Researcher: A tryptophan on a target helix lies in the middle of this site, on the cell envelope integrity TolA C-terminal domain-containing protein of Photobacterium leiognathi.

The target sequence is: MTQYSGVYMRLLREEMGNLSAYLGSECSLNMHLSDKGLVERVEMQSQSKLCRVAFNAIWEIAFFPLPADKQDADKLRDVKLLVSPQ

The starting minibinder, 81 residues long, is: FPLFNEKDVDERNAELARDAERIGREEGSEEEAVRRIERVIYERLLEAYGERLLEDPEDGRDFFEFLLRRARKIIAVERAQ

Modelled complex:
């Protein structure tokens, strides 16, 4: 989870853009990737507006990078992401 | 596309991933693959949502374009292999 979580969060933040309207809010999501890094499923823990923004952004990114080592890649196919605008 | 909820997005994208991968493999060019997936997306949305698309055509078009952008990415990756 931790080796690539920073990369995933950077991609997500770049896609979401300005989140000043959501300062102080949090959204937790789980995303599930194919063996090629394609987003297959996204689960939101709440239906807040911040969560919907993050949900849409994950689907818009579509592909998240996986490491070349298949054992490491398999560990990163099920990812929990926390969006907490500052 | 506020009229399309989390379930709509999940279901349509699950179908799309399978179709886009298949079409990306089958067609001789990216342009042909994109034209084919456009028809598939349109037909699936019409089948699933029919009259709802007529009620808010702008929202339906936005959802269609969202799915098409994703399909293009999937096709490009599939064809790069």
């Amino acid at each position: 989870m931790t080796q690539y979580s920073g990369v995933y969060m950077r991609l997500l933040r770049e896609e979401m853009g300005n989140l000043s309207a959501y300062l102080g809010s949090e959204c937790s999501l789980n995303m599930h990737l194919s063996d090629k890094g394609l987003v297959e499923r996204v689960e939101m823990q709440s239906q807040s507006k911040l969560c919907r923004v993050a949900f849409n952004a994950i689907w818009e990114i579509a592909f998240f990078p996986l490491p070349a080592d298949k054992q490491d890649a398999d560990k990163l196919r099920d990812v929990k992401l926390l969006v907490s605008p500052q | 596309f506020p009229l399309f909820n989390e379930k709509d997005v999940d279901e349509r994208n699950a179908e799309l991933a399978r179709d886009a991968e298949r079409i990306g493999r089958e067609e001789g060019s990216e342009e042909e693959a994109v034209r084919r997936i456009e028809r598939v997306i349109y037909e699936r949305l019409l089948e699933a949502y029919g009259e709802r698309l007529l009620e808010d055509p702008e929202d339906g078009r936005d959802f269609f374009e969202f799915l098409l952008r994703r399909a293009r990415k999937i096709i490009a990756v599939e064809r790069a292999q």

How do they meet?

Modeller: Every structure and binding effect here is a computational prediction, with no experimental measurement behind it. Binder helices 1 and 4 flank that tryptophan, Trp59. Helix 1 also reaches target Met44 and Phe55, while helix 4 meets target Lys36, Leu38, Glu60 and Phe63.

Researcher: The start is our working design, and mutations always refer to the binder. Its Asn13 rests against target Trp59. What does p.Asn13Tyr do?

Modeller: It is expected to reduce affinity and is dropped. No reliable bound arrangement emerges, so I can only infer that a rigid aromatic ring fits poorly beside the tryptophan.

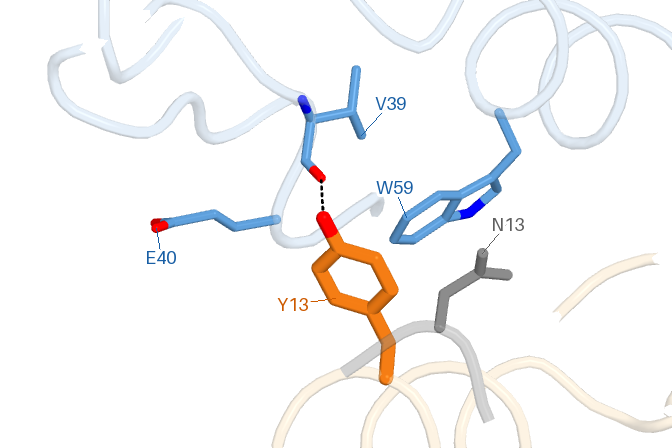
Binder p.Asn13Tyr, with the old side chain gray, the new one orange, and target Val39, Glu40 and Trp59 blue. Dashes in these pictures mark polar contacts in a single prediction; the text follows the consensus of the predictions, so the two can differ.

Researcher: On helix 4, Phe66 also touches target Trp59. What about p.Phe66His?

Modeller: Predicted affinity is about unchanged, so Phe66 stays. Histidine keeps the Trp59 contact and hydrogen bonds to target Glu60. That bond may merely offset the cost of taking a polar ring out of water.

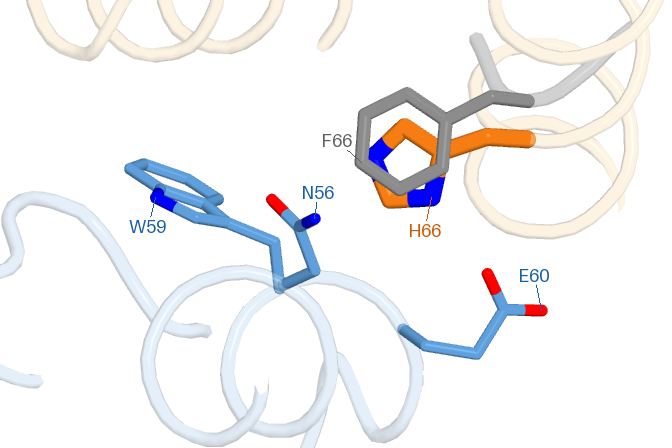
Binder p.Phe66His with target Asn56, Trp59 and Glu60.

Researcher: Next is p.Phe1Ser + p.Asn13Asp. Phe1, in a loop, grazes target Asn56, and Asn13 lies on Trp59.

Modeller: The pair underperforms in silico and is discarded. The binder cannot be placed with confidence. A charge against the tryptophan could be costly, but either mutation may be responsible.

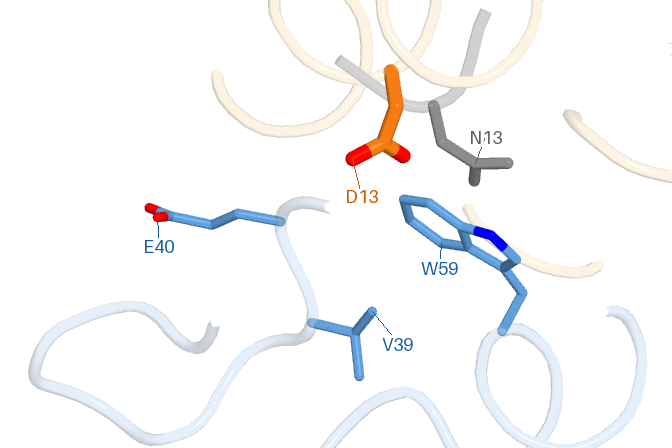
Binder p.Asn13Asp with target Val39, Glu40 and Trp59.

Researcher: And p.Arg69Asn + p.Ile74Arg, on helix 4? Arg69 forms a salt bridge with target Glu60, while Ile74 sits against target Leu38 and Phe63.

Modeller: This is expected to be a weaker binder, and neither mutation is kept. Its placement is uncertain. Removing a charge pair and putting a charge on a hydrophobic patch are both plausible causes.

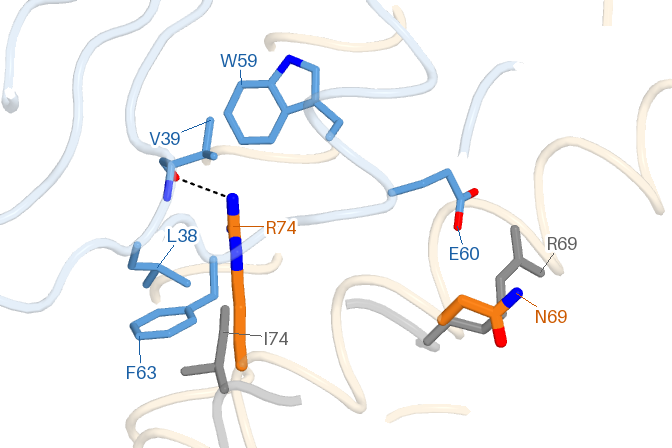
Binder p.Arg69Asn + p.Ile74Arg with target Leu38, Glu60 and Phe63.

Researcher: What if p.Asn13Leu replaces the amide against target Trp59 with a hydrocarbon?

Modeller: It underperforms in silico, so Asn13 remains. There is no dependable complex to inspect. Hydrophobicity alone seems insufficient here, and leucine's forked, nonplanar end may be an awkward shape.

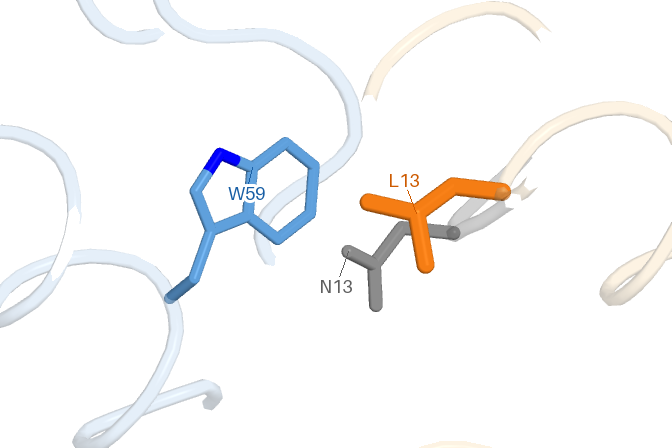
Binder p.Asn13Leu with target Trp59.

Researcher: Arg70, on helix 4, leans on target Trp59 too. How does p.Arg70Phe fare?

Modeller: It is expected to enhance affinity greatly and enters the working design. Phe70 contacts target Leu38 and Ala62 as well as Trp59, and binder Phe66 gains contact with target Asn56. The ring probably fills a nonpolar hollow that suits charged arginine poorly.

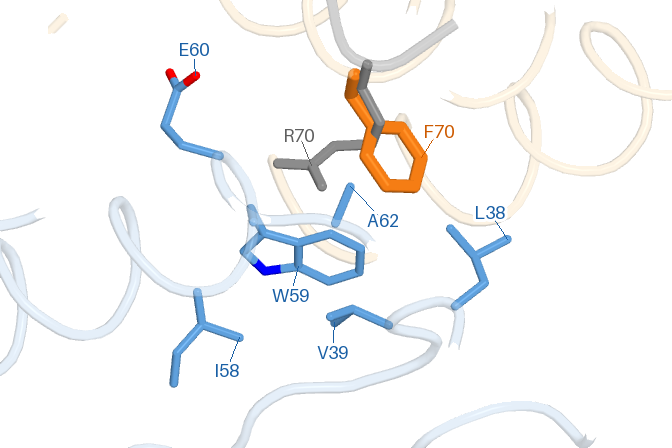
Binder p.Arg70Phe with target Leu38, Trp59 and Ala62.

Researcher: Phe66 now touches target Asn56, Trp59 and Glu60. What follows from p.Phe66Trp?

Modeller: The variant is expected to be a much weaker binder, so Phe66 is retained. Tryptophan still meets Trp59 and hydrogen bonds to Glu60, but the packing against Asn56 and Glu60 goes. Since histidine offers that bond without penalty in the earlier design, bulk is the likelier problem.

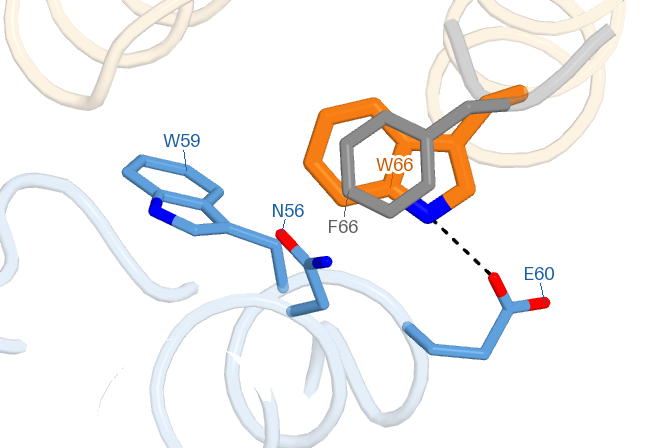
Binder p.Phe66Trp with target Asn56, Trp59 and Glu60.

Researcher: On helix 1, Asp10 contacts target Phe55. What does p.Asp10Glu change?

Modeller: It outperforms the working design in silico and is carried forward. Glu10 lies against target Arg41, on a strand. The extra methylene probably brings the negative charge within better reach of that positive side chain.

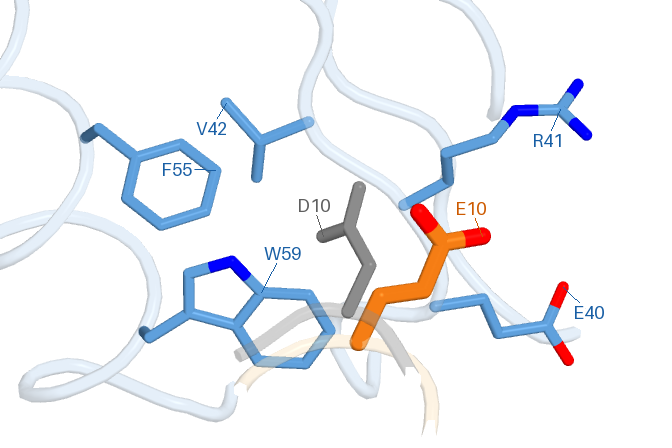
Binder p.Asp10Glu with target Arg41, Val42 and Phe55.

Researcher: This round is p.Glu6Phe + p.Ala48Asp. Glu6, on helix 1, rests on target Met44 and Phe55; Ala48, on helix 2, has no lasting target contact.

Modeller: Together they are expected to reduce affinity, and both are dropped. Phe6 keeps the old partners and adds target Gln47 and Arg52. Binder Phe1 gains a backbone hydrogen bond to Arg52 and binder Glu10 reaches Trp59, while binder Lys73 leaves target Ala62. These contacts do not explain the decline.

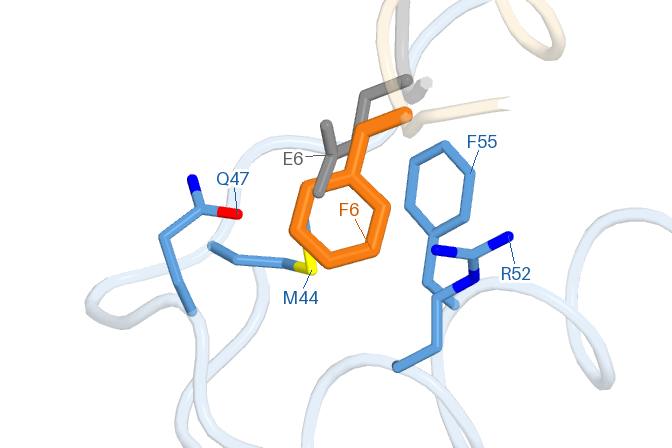
Binder p.Glu6Phe with target Met44, Gln47, Arg52 and Phe55.

Researcher: And p.Glu6Phe + p.Glu21Met? Glu6 again starts on Met44 and Phe55, and Glu21, further along helix 1, only brushes target Lys36.

Modeller: This pair also underperforms in silico and is set aside. Phe6 makes the same broader contacts, and Met21 just skims target Leu38. The shared mutation casts suspicion on the ring at position 6, although neither round isolates it.

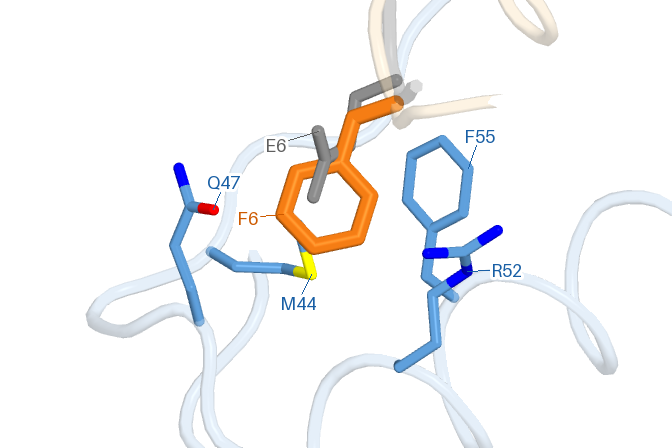
Binder p.Glu6Phe beside target Met44, Gln47, Arg52 and Phe55.

Researcher: Consider p.Glu6Arg + p.Val77Tyr. It reverses the charge beside target Met44 and Phe55, and enlarges a helix 4 residue touching target Phe63.

Modeller: It performs about equally in silico, so the working design stands. Arg6 preserves both contacts, perhaps because its flexible stem resembles glutamate's, and Tyr77 adds target Lys36. Binder Glu21 pairs with Lys36 too. Target Glu60 gains packing from Phe66 but loses Arg69's packing and its salt bridge to Lys73, so gains and losses may cancel.

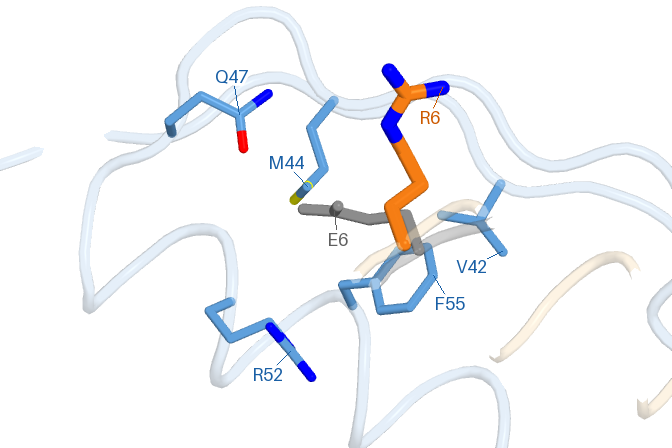
Binder p.Glu6Arg with target Met44, Arg52 and Phe55.

Researcher: Phe1 makes only glancing contact with target Arg52 and Asn56. What about p.Phe1Tyr?

Modeller: Expected affinity stays much the same, and the mutation is not adopted. Tyr1 hydrogen bonds to Asn56, but at a presumably mobile chain end, such a bond may offer little over bonding to water.

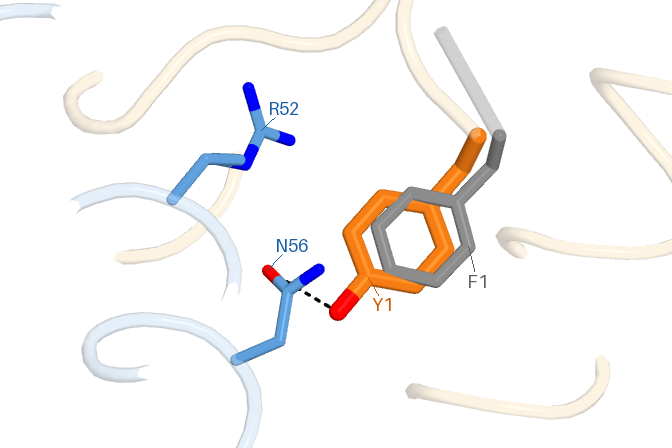
Binder p.Phe1Tyr with target Arg52 and Asn56.

Researcher: Then p.Glu6Ser + p.Glu10Lys, where Glu6 lies on target Met44 and Phe55, and Glu10 on target Arg41?

Modeller: That is expected to reduce affinity sharply and is rejected. No trustworthy binding geometry appears. Serine may be too short to pack, and lysine may repel Arg41, but their effects cannot be separated.

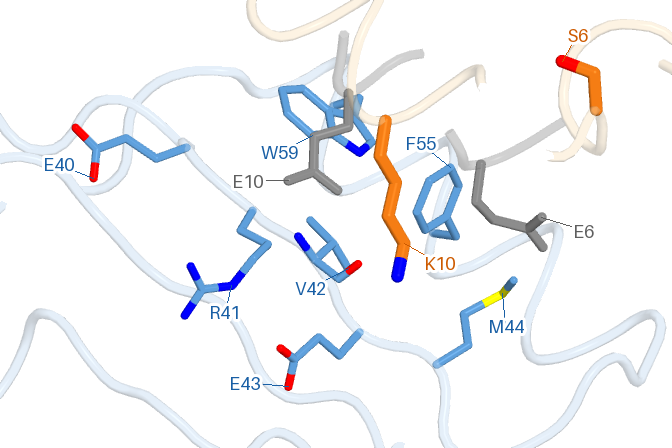
Binder p.Glu6Ser + p.Glu10Lys with target Arg41, Met44 and Phe55.

Researcher: What of p.Asn13Met + p.Ala14Gln? Asn13 touches target Trp59, while its helix 1 neighbour Ala14 has no consistent target partner.

Modeller: The result is expected to be a stronger binder and becomes the working design. Met13 lies on Trp59, and Gln14 hydrogen bonds to the backbone of target Glu40. Glu10 gains contact with Trp59 and Phe66 with Glu60, though Lys73 loses Ala62. Unbranched methionine may adapt where leucine and tyrosine cannot, but the surrounding binder has changed since those rounds, and the gain could come from Gln14.

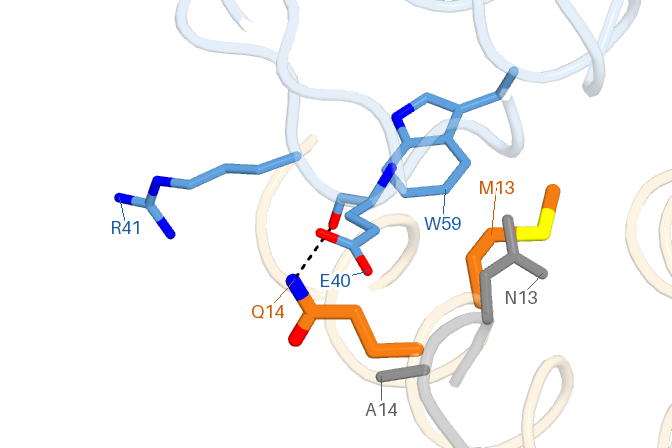
Binder p.Asn13Met + p.Ala14Gln with target Glu40, Arg41 and Trp59.

Researcher: Next comes p.Phe1Thr + p.Glu15Leu. Phe1 grazes target Arg52 and Asn56; Glu15, on helix 1, makes no stable contact with the target.

Modeller: The pair outperforms in silico, and both join the working design. Neither new residue holds on to the target. Binder Glu6 gains a salt bridge with Arg52 and loses a hydrogen bond to Gln47, while Lys73 reaches target Phe63. The benefit looks indirect, and I cannot assign it to either mutation.

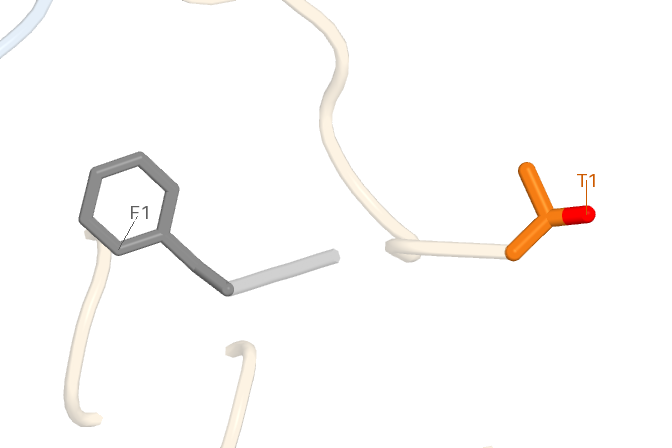
Binder p.Phe1Thr, with the old binder overlaid on the new pose and no target residue near enough to draw.

Researcher: Arg69 both lies along target Glu60 and forms a salt bridge with it. What does p.Arg69Lys do?

Modeller: It is expected to reduce affinity, so Arg69 stays. Lys69 scarcely reaches Glu60. Binder Lys73 also loses its Glu60 salt bridge and Phe63 contact, and Glu10 leaves Trp59. Arginine's length and broad guanidinium group probably matter beyond its charge.

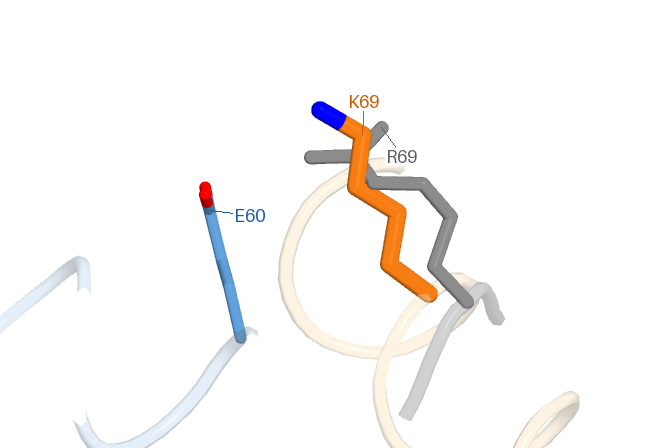
Binder p.Arg69Lys with target Glu60.

Researcher: Glu6 now contacts target Met44, Phe55 and Arg52, pairing with the arginine's charge. How about p.Glu6Trp?

Modeller: It underperforms by a wide margin in silico and is discarded. Trp6 touches target Met44 and Gln47, giving up Phe55 and the salt bridge. Binder Val9 also loses Trp59, and Lys73 loses Phe63. As suspected with phenylalanine, a bulky ring seems to suit this spot less than a flexible charged chain.

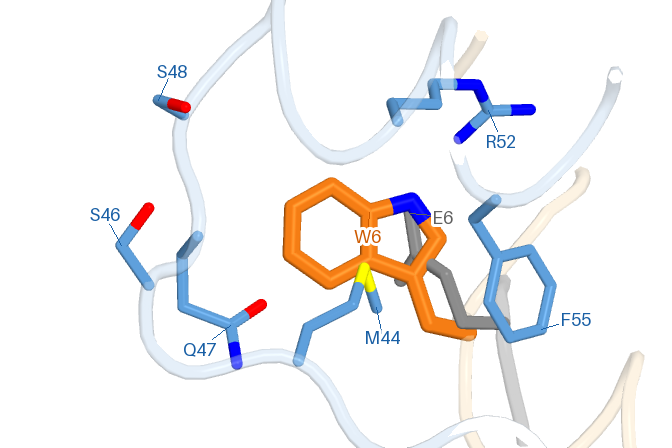
Binder p.Glu6Trp with target Met44, Gln47, Arg52 and Phe55.

Researcher: Ile74 sits against target Leu38 and Phe63. What happens with p.Ile74Val?

Modeller: Predicted affinity is essentially level, and Ile74 is retained. Valine keeps both contacts, suggesting that this patch accepts a slightly smaller hydrophobic side chain.

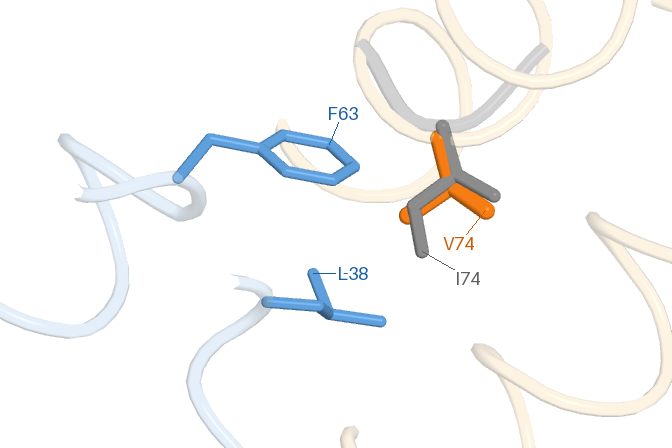
Binder p.Ile74Val with target Leu38 and Phe63.

Researcher: And p.Gln14Lys + p.Phe70Val? Gln14 bonds to the target's Glu40 backbone, and Phe70 nestles among target Leu38, Trp59 and Ala62.

Modeller: This is expected to be a far weaker binder and is not kept. Lys14 finds no steady partner, and Val70 only brushes Trp59 and Ala62. Glu6 trades its salt bridge for hydrogen bonds to target Gln47 and the Met44 backbone, while Glu10 loses Trp59 and Phe66 loses Asn56. Valine probably underfills the hollow, though losing Gln14's bond may also count.

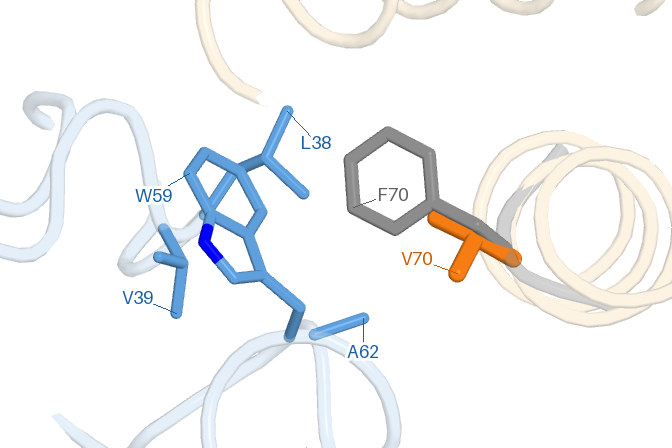
Binder p.Phe70Val with target Leu38, Trp59 and Ala62.

Researcher: Which design comes out best overall?

Modeller: The one carrying p.Phe1Thr + p.Asp10Glu + p.Asn13Met + p.Ala14Gln + p.Glu15Leu + p.Arg70Phe. It is expected to be a much stronger binder than the start, and its interface is predicted with confidence.

Its sequence is: TPLFNEKDVEERMQLLARDAERIGREEGSEEEAVRRIERVIYERLLEAYGERLLEDPEDGRDFFEFLLRFARKIIAVERAQ

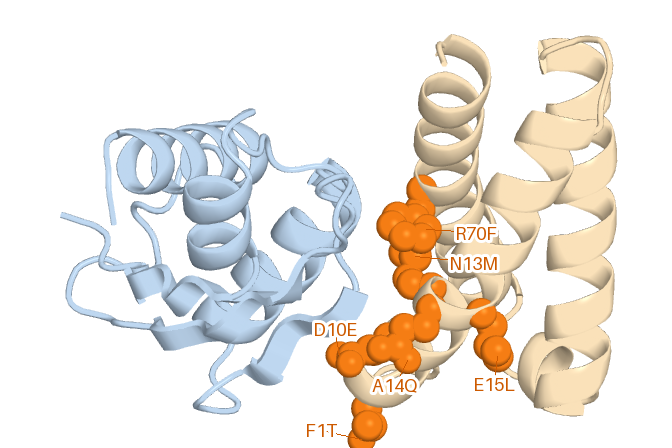
The whole final complex, with the target pale blue, the binder pale orange and side chains that differ from the start as orange spheres.

Researcher: So what does this target want from a binder?

Modeller: The predictions favor nonpolar cover around target Trp59, supplied by binder Val9, Met13, Phe66 and Phe70. Phenylalanine at 70 gives the largest predicted gain from a single mutation. Alongside it, binder Ile74 and Val77 cover the target's Leu38 and Phe63 patch, with valine also tolerated at 74.

Around that core, they favor long polar side chains. On helix 1, Glu6 pairs with target Arg52 while resting on Met44 and Phe55, Glu10 pairs with target Arg41 and bonds to the Val42 backbone, and Gln14 bonds to the Glu40 backbone. On helix 4, Arg69 and Lys73 engage target Glu60, and Glu78 pairs with target Lys36.

They disfavor aromatic rings at binder position 6, tyrosine or leucine at 13, tryptophan at 66 and lysine at 69. Paired mutations also caution, less directly, against lysine at 10, a small residue at 70 and arginine at 74. Added contacts alone do not reliably raise predicted affinity; shape and reach appear to matter more.